Target, the ferredoxin subunit of an actinomycete bifunctional 3-phenylpropionate/cinnamic acid dioxygenase: MHKACPLSELAPGEALRLDTTPPIAVFHTEEGELFALDDTCTHQDASLADGWVEDCWVECPLHASRFDLRTGAVDAPPAKLPIRSHAVTVIDGDIMITESKDAPNLPPGLTMASTPTPAPRSTS

Starting design, an 86-residue minibinder: SLREPMRDFYRRFRPIKERALERAGRGDGYDFTSADLDEIARNALEMAEAAGGNGEELIRRAKDALREQLSPDEFAEFERRLEALQ

The site on the target includes strand residues Trp52, Glu54, Glu59, Ala64 and Arg66, with Asp50 in a neighbouring helix. Loops contribute His43, Gln44, Gly51, Pro61 to His63, and Asp75 to Pro78.

All structures and binding changes here are computed by a model, not measured. Each mutant is compared with its parent, the best design so far.

## Mutant 1: position 3

Changing binder arginine 3 to lysine, in helix 1, is predicted to diminish binding. Neither the starting design nor the mutant can be placed reliably on the target, so contacts cannot explain the difference.

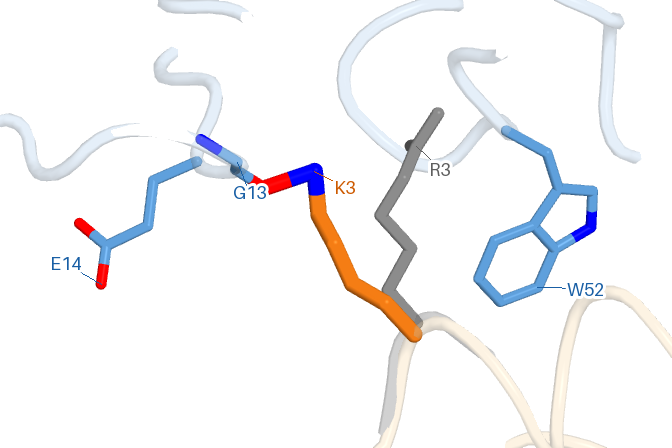
Arginine 3 to lysine, with the parent overlaid on the mutant's pose: the old side chain is gray, the new one orange, and target Gly13, Glu14 and Trp52 blue. Only one of the repeated predictions is pictured each time, with dashes for its possible hydrogen bonds; the discussion ignores those that don't recur across predictions.

## Mutant 2: position 10

Tyrosine 10 to phenylalanine, also in helix 1, is predicted to boost binding, and this mutant becomes the parent. The binder now adopts a defined pose, with Phe10 nestled against target Trp52, Pro61, Leu62, His63 and Ala64. This largely nonpolar patch probably suits a plain aromatic ring better than one whose hydroxyl is costly to bury.

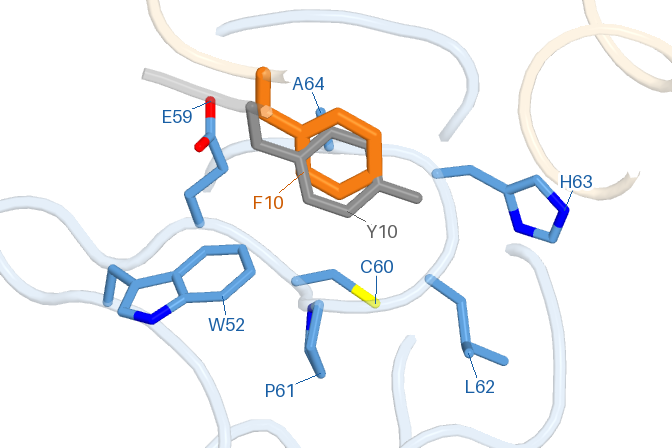
Tyrosine 10 to phenylalanine, among target Trp52 and Glu59 through Ala64.

## Mutant 3: position 3

Arginine 3 to glutamine is predicted to diminish binding sharply. In the parent, Arg3 hydrogen-bonds to the backbone of target Asp50 and Gly51 and lies against Trp52, whereas the mutant has no reliable pose. Glutamine, shorter and uncharged, may be unable to serve both roles.

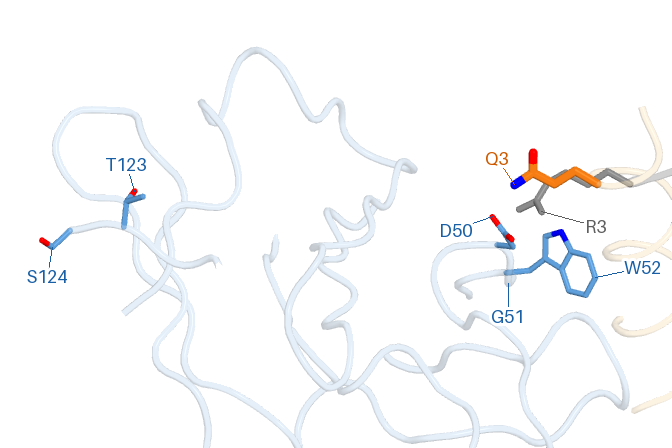
Arginine 3 to glutamine, with target Asp50, Gly51 and Trp52.

## Mutant 4: position 7

A turn further along helix 1, arginine 7 to leucine is predicted to diminish binding greatly. Arg7 rests on target Trp52, and with leucine the binder's placement becomes uncertain. Arginine's long, cationic side chain may suit the indole ring in a way that a branched hydrocarbon cannot.

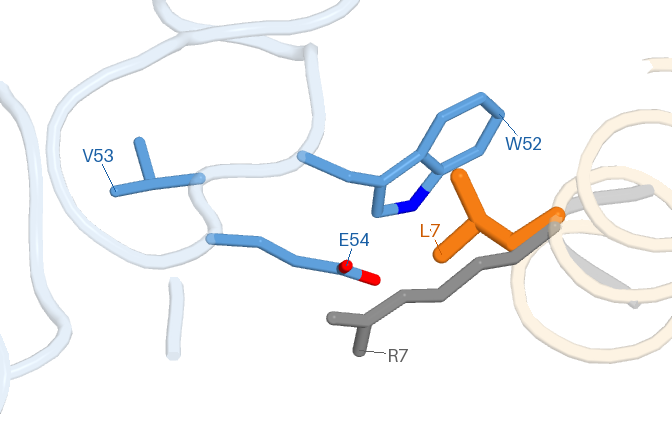
Arginine 7 to leucine, overlaid on the parent's pose beside target Trp52, Val53 and Glu54.

## Mutant 5: position 64

In helix 3, aspartate 64 to serine is predicted to diminish binding. Binder Asp64 only grazes target His63, yet the mutant lacks a dependable pose. So slight a contact does not explain the result.

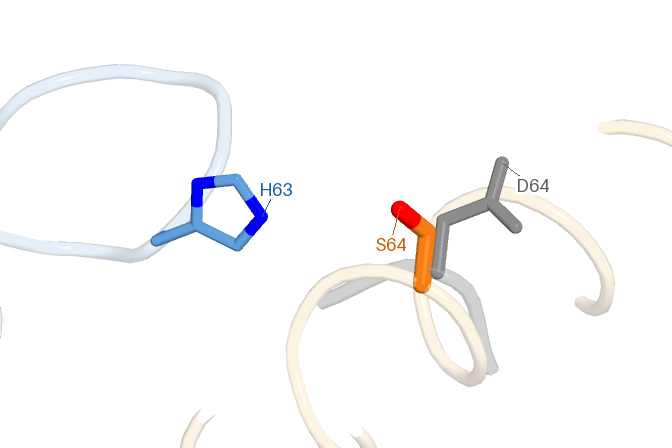
Aspartate 64 to serine, near target His63.

## Mutant 6: position 11

Arginine 11 to histidine, in helix 1, leaves predicted binding about the same, and the parent is kept. Arg11 forms a salt bridge with target Glu54, while His11 merely brushes Glu54 and Glu59. This particular bridge therefore appears to contribute little.

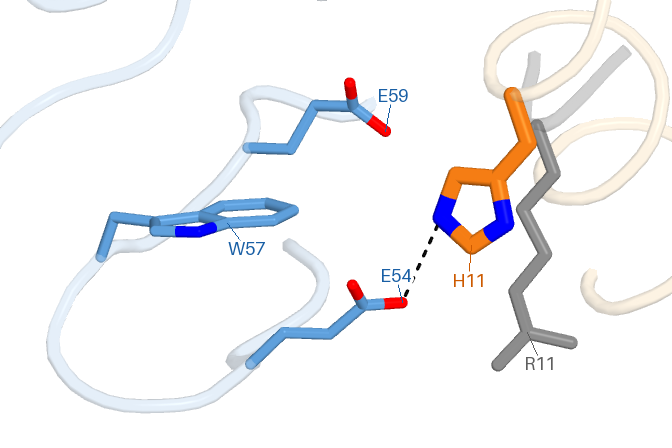
Arginine 11 to histidine, with target Glu54, Trp57 and Glu59.

## Mutant 7: position 65

Alanine 65 to glycine, in helix 3, is predicted to diminish binding substantially. Ala65 sits against target His63, and without its methyl group no clear pose emerges. Glycine may both remove a close contact and make the helix less stable.

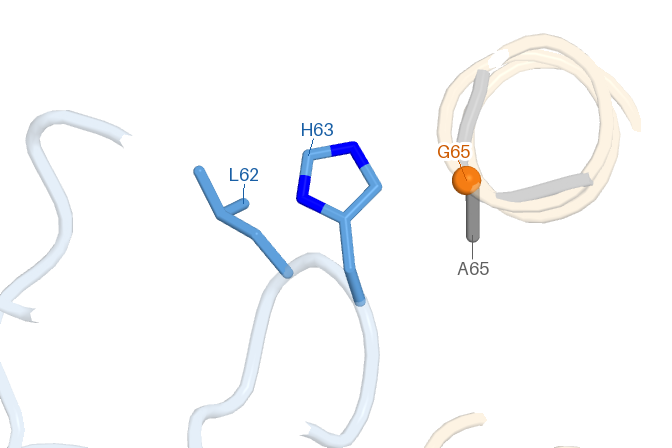
Alanine 65 to glycine, overlaid on the parent's pose beside target Leu62 and His63.

## Mutant 8: position 68

Changing glutamate 68 to methionine is predicted to diminish binding steeply. From helix 3, Glu68 lies against target His43 and His63 and hydrogen-bonds to Gln44; the mutant cannot be positioned with confidence. Methionine offers length but no carboxylate, which this polar part of the site seems to favor.

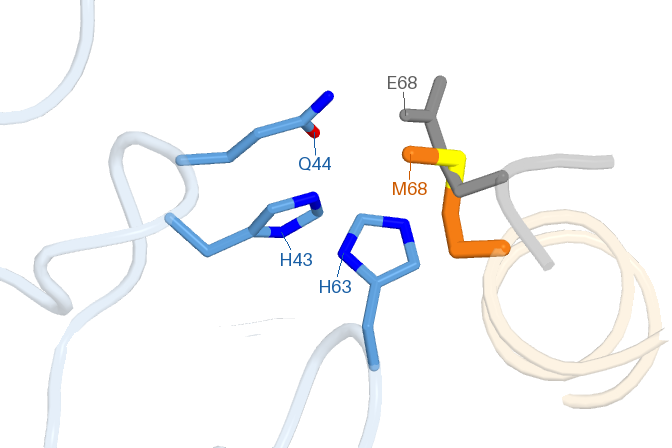
Glutamate 68 to methionine, with target His43, Gln44 and His63.

## Mutant 9: position 29

Glycine 29 to threonine, in a binder loop, is predicted to boost binding strongly, and it joins Phe10 in the new parent. Neither glycine nor threonine makes a consistent contact with the target. However, neighbouring binder Tyr30 gains a hydrogen bond to the backbone of target Pro77, while binder Leu21 loses its contact with that proline. Threonine allows fewer backbone conformations than glycine and may act indirectly, holding the loop so that Tyr30 meets the target.

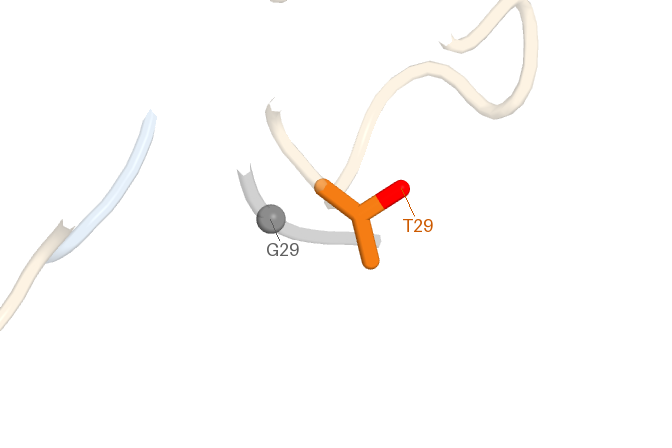
Glycine 29 to threonine, with no target residue close enough to be drawn.

## Mutant 10: position 3

Arginine 3 to serine is predicted to diminish binding severely. The parent's Arg3 still engages target Trp52 and the Asp50 and Gly51 backbone, but the mutant has no trustworthy placement. Serine can donate a hydrogen bond, though it is probably too short to reach these partners.

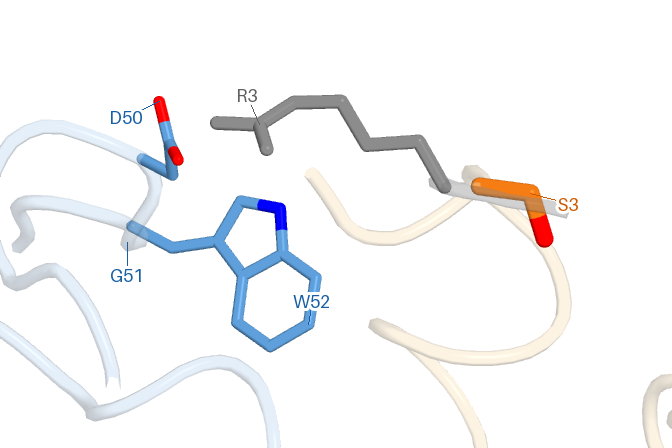
Arginine 3 to serine, overlaid on the parent's pose beside target Asp50, Gly51 and Trp52.

## Mutant 11: position 7

With the change of arginine 7 to threonine, predicted binding diminishes sharply. The parent's pose, in which Arg7 leans on target Trp52, gives way to an uncertain one. Neither a small polar residue nor leucine substitutes, suggesting that arginine's reach or charge matters here.

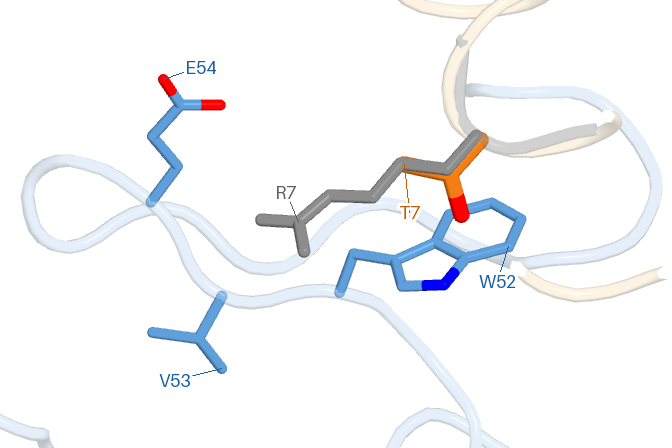
Arginine 7 to threonine, overlaid on the parent's pose beside target Trp52, Val53 and Glu54.

## Mutant 12: position 69

Glutamine 69 to leucine, in helix 3, is predicted to diminish binding. Gln69 hydrogen-bonds to the backbone of target His63 and touches Pro78. Leucine keeps the proline contact but has no polar group on its side chain, so the missing hydrogen bond is the likely cost.

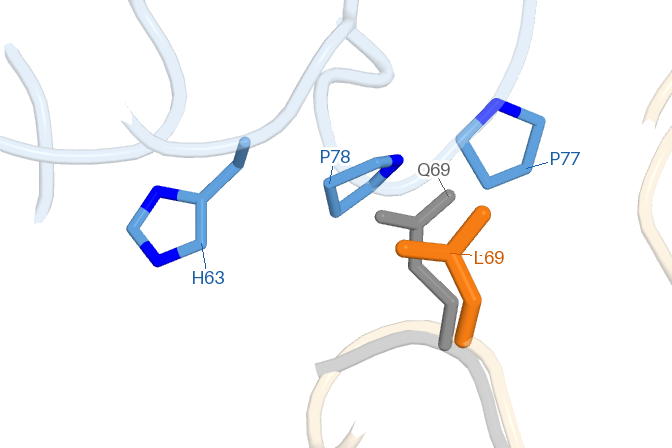
Glutamine 69 to leucine, with target His63, Pro77 and Pro78.

## Mutant 13: position 68

Glutamate 68 to glutamine is predicted to diminish binding greatly. In this parent, Glu68 hydrogen-bonds to target His43 and fits against His43, His63 and Pro78. Gln68 does the same, so the contacts leave the loss unexplained. A preference for negative charge near the histidines would fit both this mutant and the methionine one.

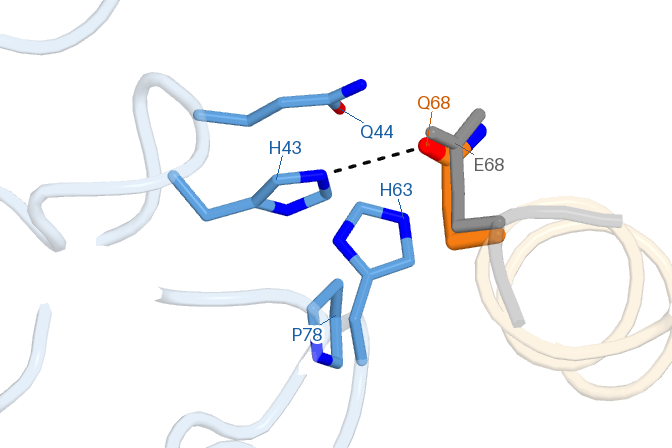
Glutamate 68 to glutamine, with target His43, Gln44, His63 and Pro78.

## Mutant 14: position 17

In helix 1, lysine 17 to threonine is predicted to diminish binding by a wide margin. Lys17 hydrogen-bonds to the backbone of target Ala64 and Pro77, and the mutant has no well-defined pose. Lysine's long, flexible side chain presumably delivers its amine to carbonyls that threonine cannot reach.

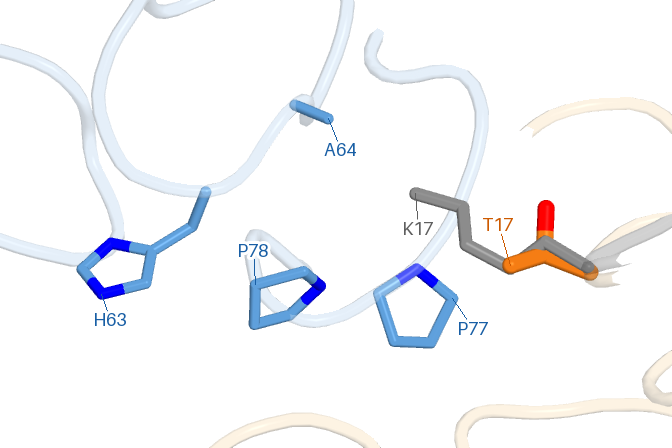
Lysine 17 to threonine, overlaid on the parent's pose beside target His63, Ala64, Pro77 and Pro78.

## Mutant 15: position 69

Glutamine 69 to asparagine is predicted to boost binding greatly, and it is carried forward with Phe10 and Thr29. Asn69 keeps the hydrogen bond to the target His63 backbone but no longer rests on Pro78. Elsewhere, binder Glu18 gains a salt bridge with target Arg66, and binder Leu21 regains its contact with target Pro77. The shorter amide may let the binder settle more closely while preserving the bond that leucine cannot make.

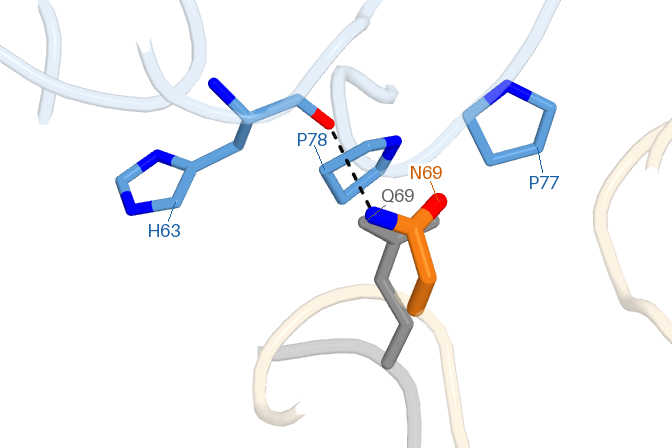
Glutamine 69 to asparagine, with target His63, Pro77 and Pro78.

## Mutant 16: position 21

Leucine 21 to glutamate, in helix 1, is predicted to diminish binding substantially. Leu21 lies against target Pro77, whereas Glu21 finds no lasting contact, and binder Tyr30 also loses its hydrogen bond to the Pro77 backbone. A carboxylate is probably a poor partner for the nonpolar proline ring.

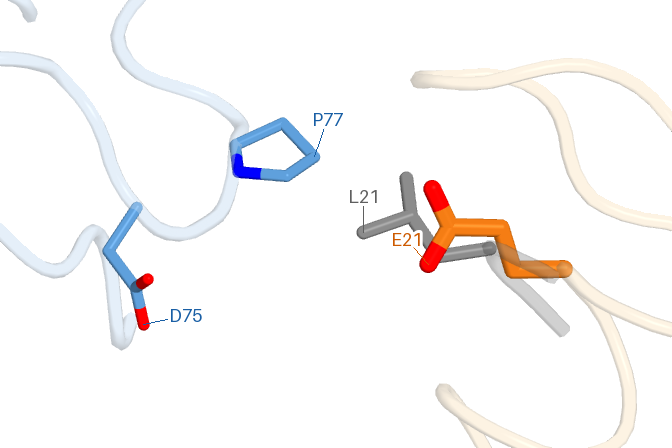
Leucine 21 to glutamate, with target Asp75 and Pro77.

## Mutant 17: position 65

Changing alanine 65 to arginine sharply diminishes predicted binding. Ala65 fits against target His63, but the mutant cannot be placed reliably. Together with the glycine result, this suggests a tight space that a methyl group fills and a long, charged side chain overcrowds.

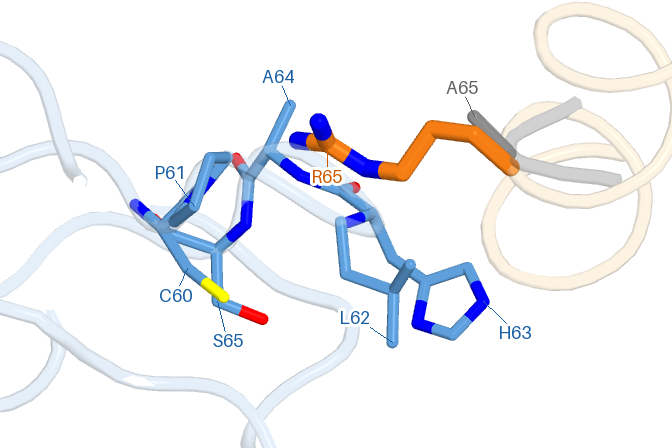
Alanine 65 to arginine, overlaid on the parent's pose beside target Cys60 through Ser65.

## Mutant 18: position 3

Arginine 3 to isoleucine is predicted to diminish binding strongly. Arg3 hydrogen-bonds to the target Asp50 backbone and rests on Trp52, while Ile3 only skims Trp52. Binder Phe10 also loses contact with target His63, and a new contact and salt bridge between binder Asp28 and target Lys80 do not compensate. Every replacement tried here fares worse, including lysine in the starting design, which suggests that arginine's flat, hydrogen-bonding guanidinium group matters beyond its charge.

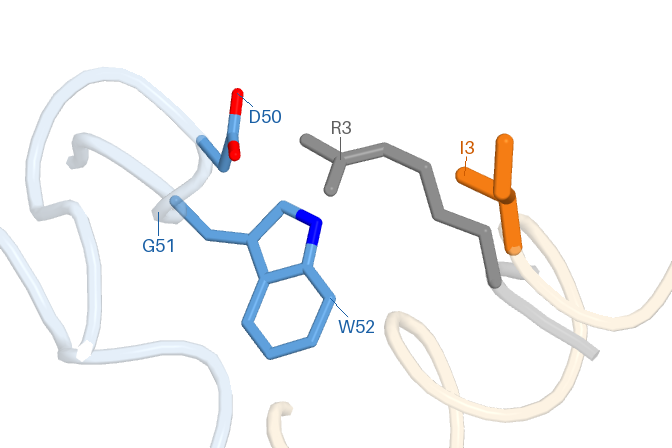
Arginine 3 to isoleucine, with target Asp50, Gly51 and Trp52.

## The final design

The best design is mutant 15, which combines tyrosine 10 to phenylalanine, glycine 29 to threonine and glutamine 69 to asparagine. Together these changes are predicted to boost binding far beyond that of the starting design, and the interface is modelled with confidence.

Final sequence: SLREPMRDFFRRFRPIKERALERAGRGDTYDFTSADLDEIARNALEMAEAAGGNGEELIRRAKDALRENLSPDEFAEFERRLEALQ

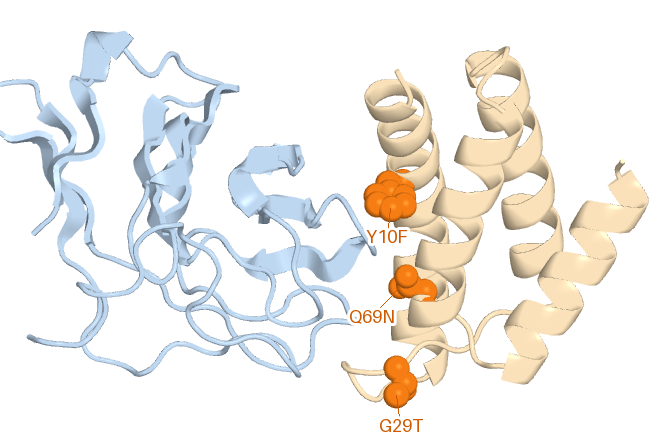
The whole final complex, with the target pale blue, the binder pale orange and the side chains that differ from the start as orange spheres.

## What the target wants from a binder

In binder helix 1, the predictions favor arginines at positions 3 and 7 against target Trp52, and phenylalanine rather than tyrosine at 10 on the adjoining nonpolar patch. They also favor a long hydrogen-bond donor, lysine, at 17 for the target backbone, and a nonpolar leucine at 21 for Pro77. In the final model, binder Arg14 forms salt bridges with target Glu54 and Glu59 while lying near the like-charged Arg66, which pairs with binder Glu18. Neither position 14 nor 18 is tested, and the neutral result at 11 cautions that a salt bridge need not matter.

In the binder loop, threonine is preferred to glycine at 29, apparently to position Tyr30. In helix 3, the predictions favor a small alanine at 65 against target His63, a negatively charged glutamate at 68 beside His43 and His63, and a short amide at 69 to hydrogen-bond to the His63 backbone. Aspartate is preferred to serine at 64, for reasons that remain unclear.

The predictions argue against replacing the long basic side chains at 3, 7 and 17, putting an acid at 21, shrinking or greatly enlarging residue 65, neutralizing residue 68, or giving up the hydrogen bond at 69.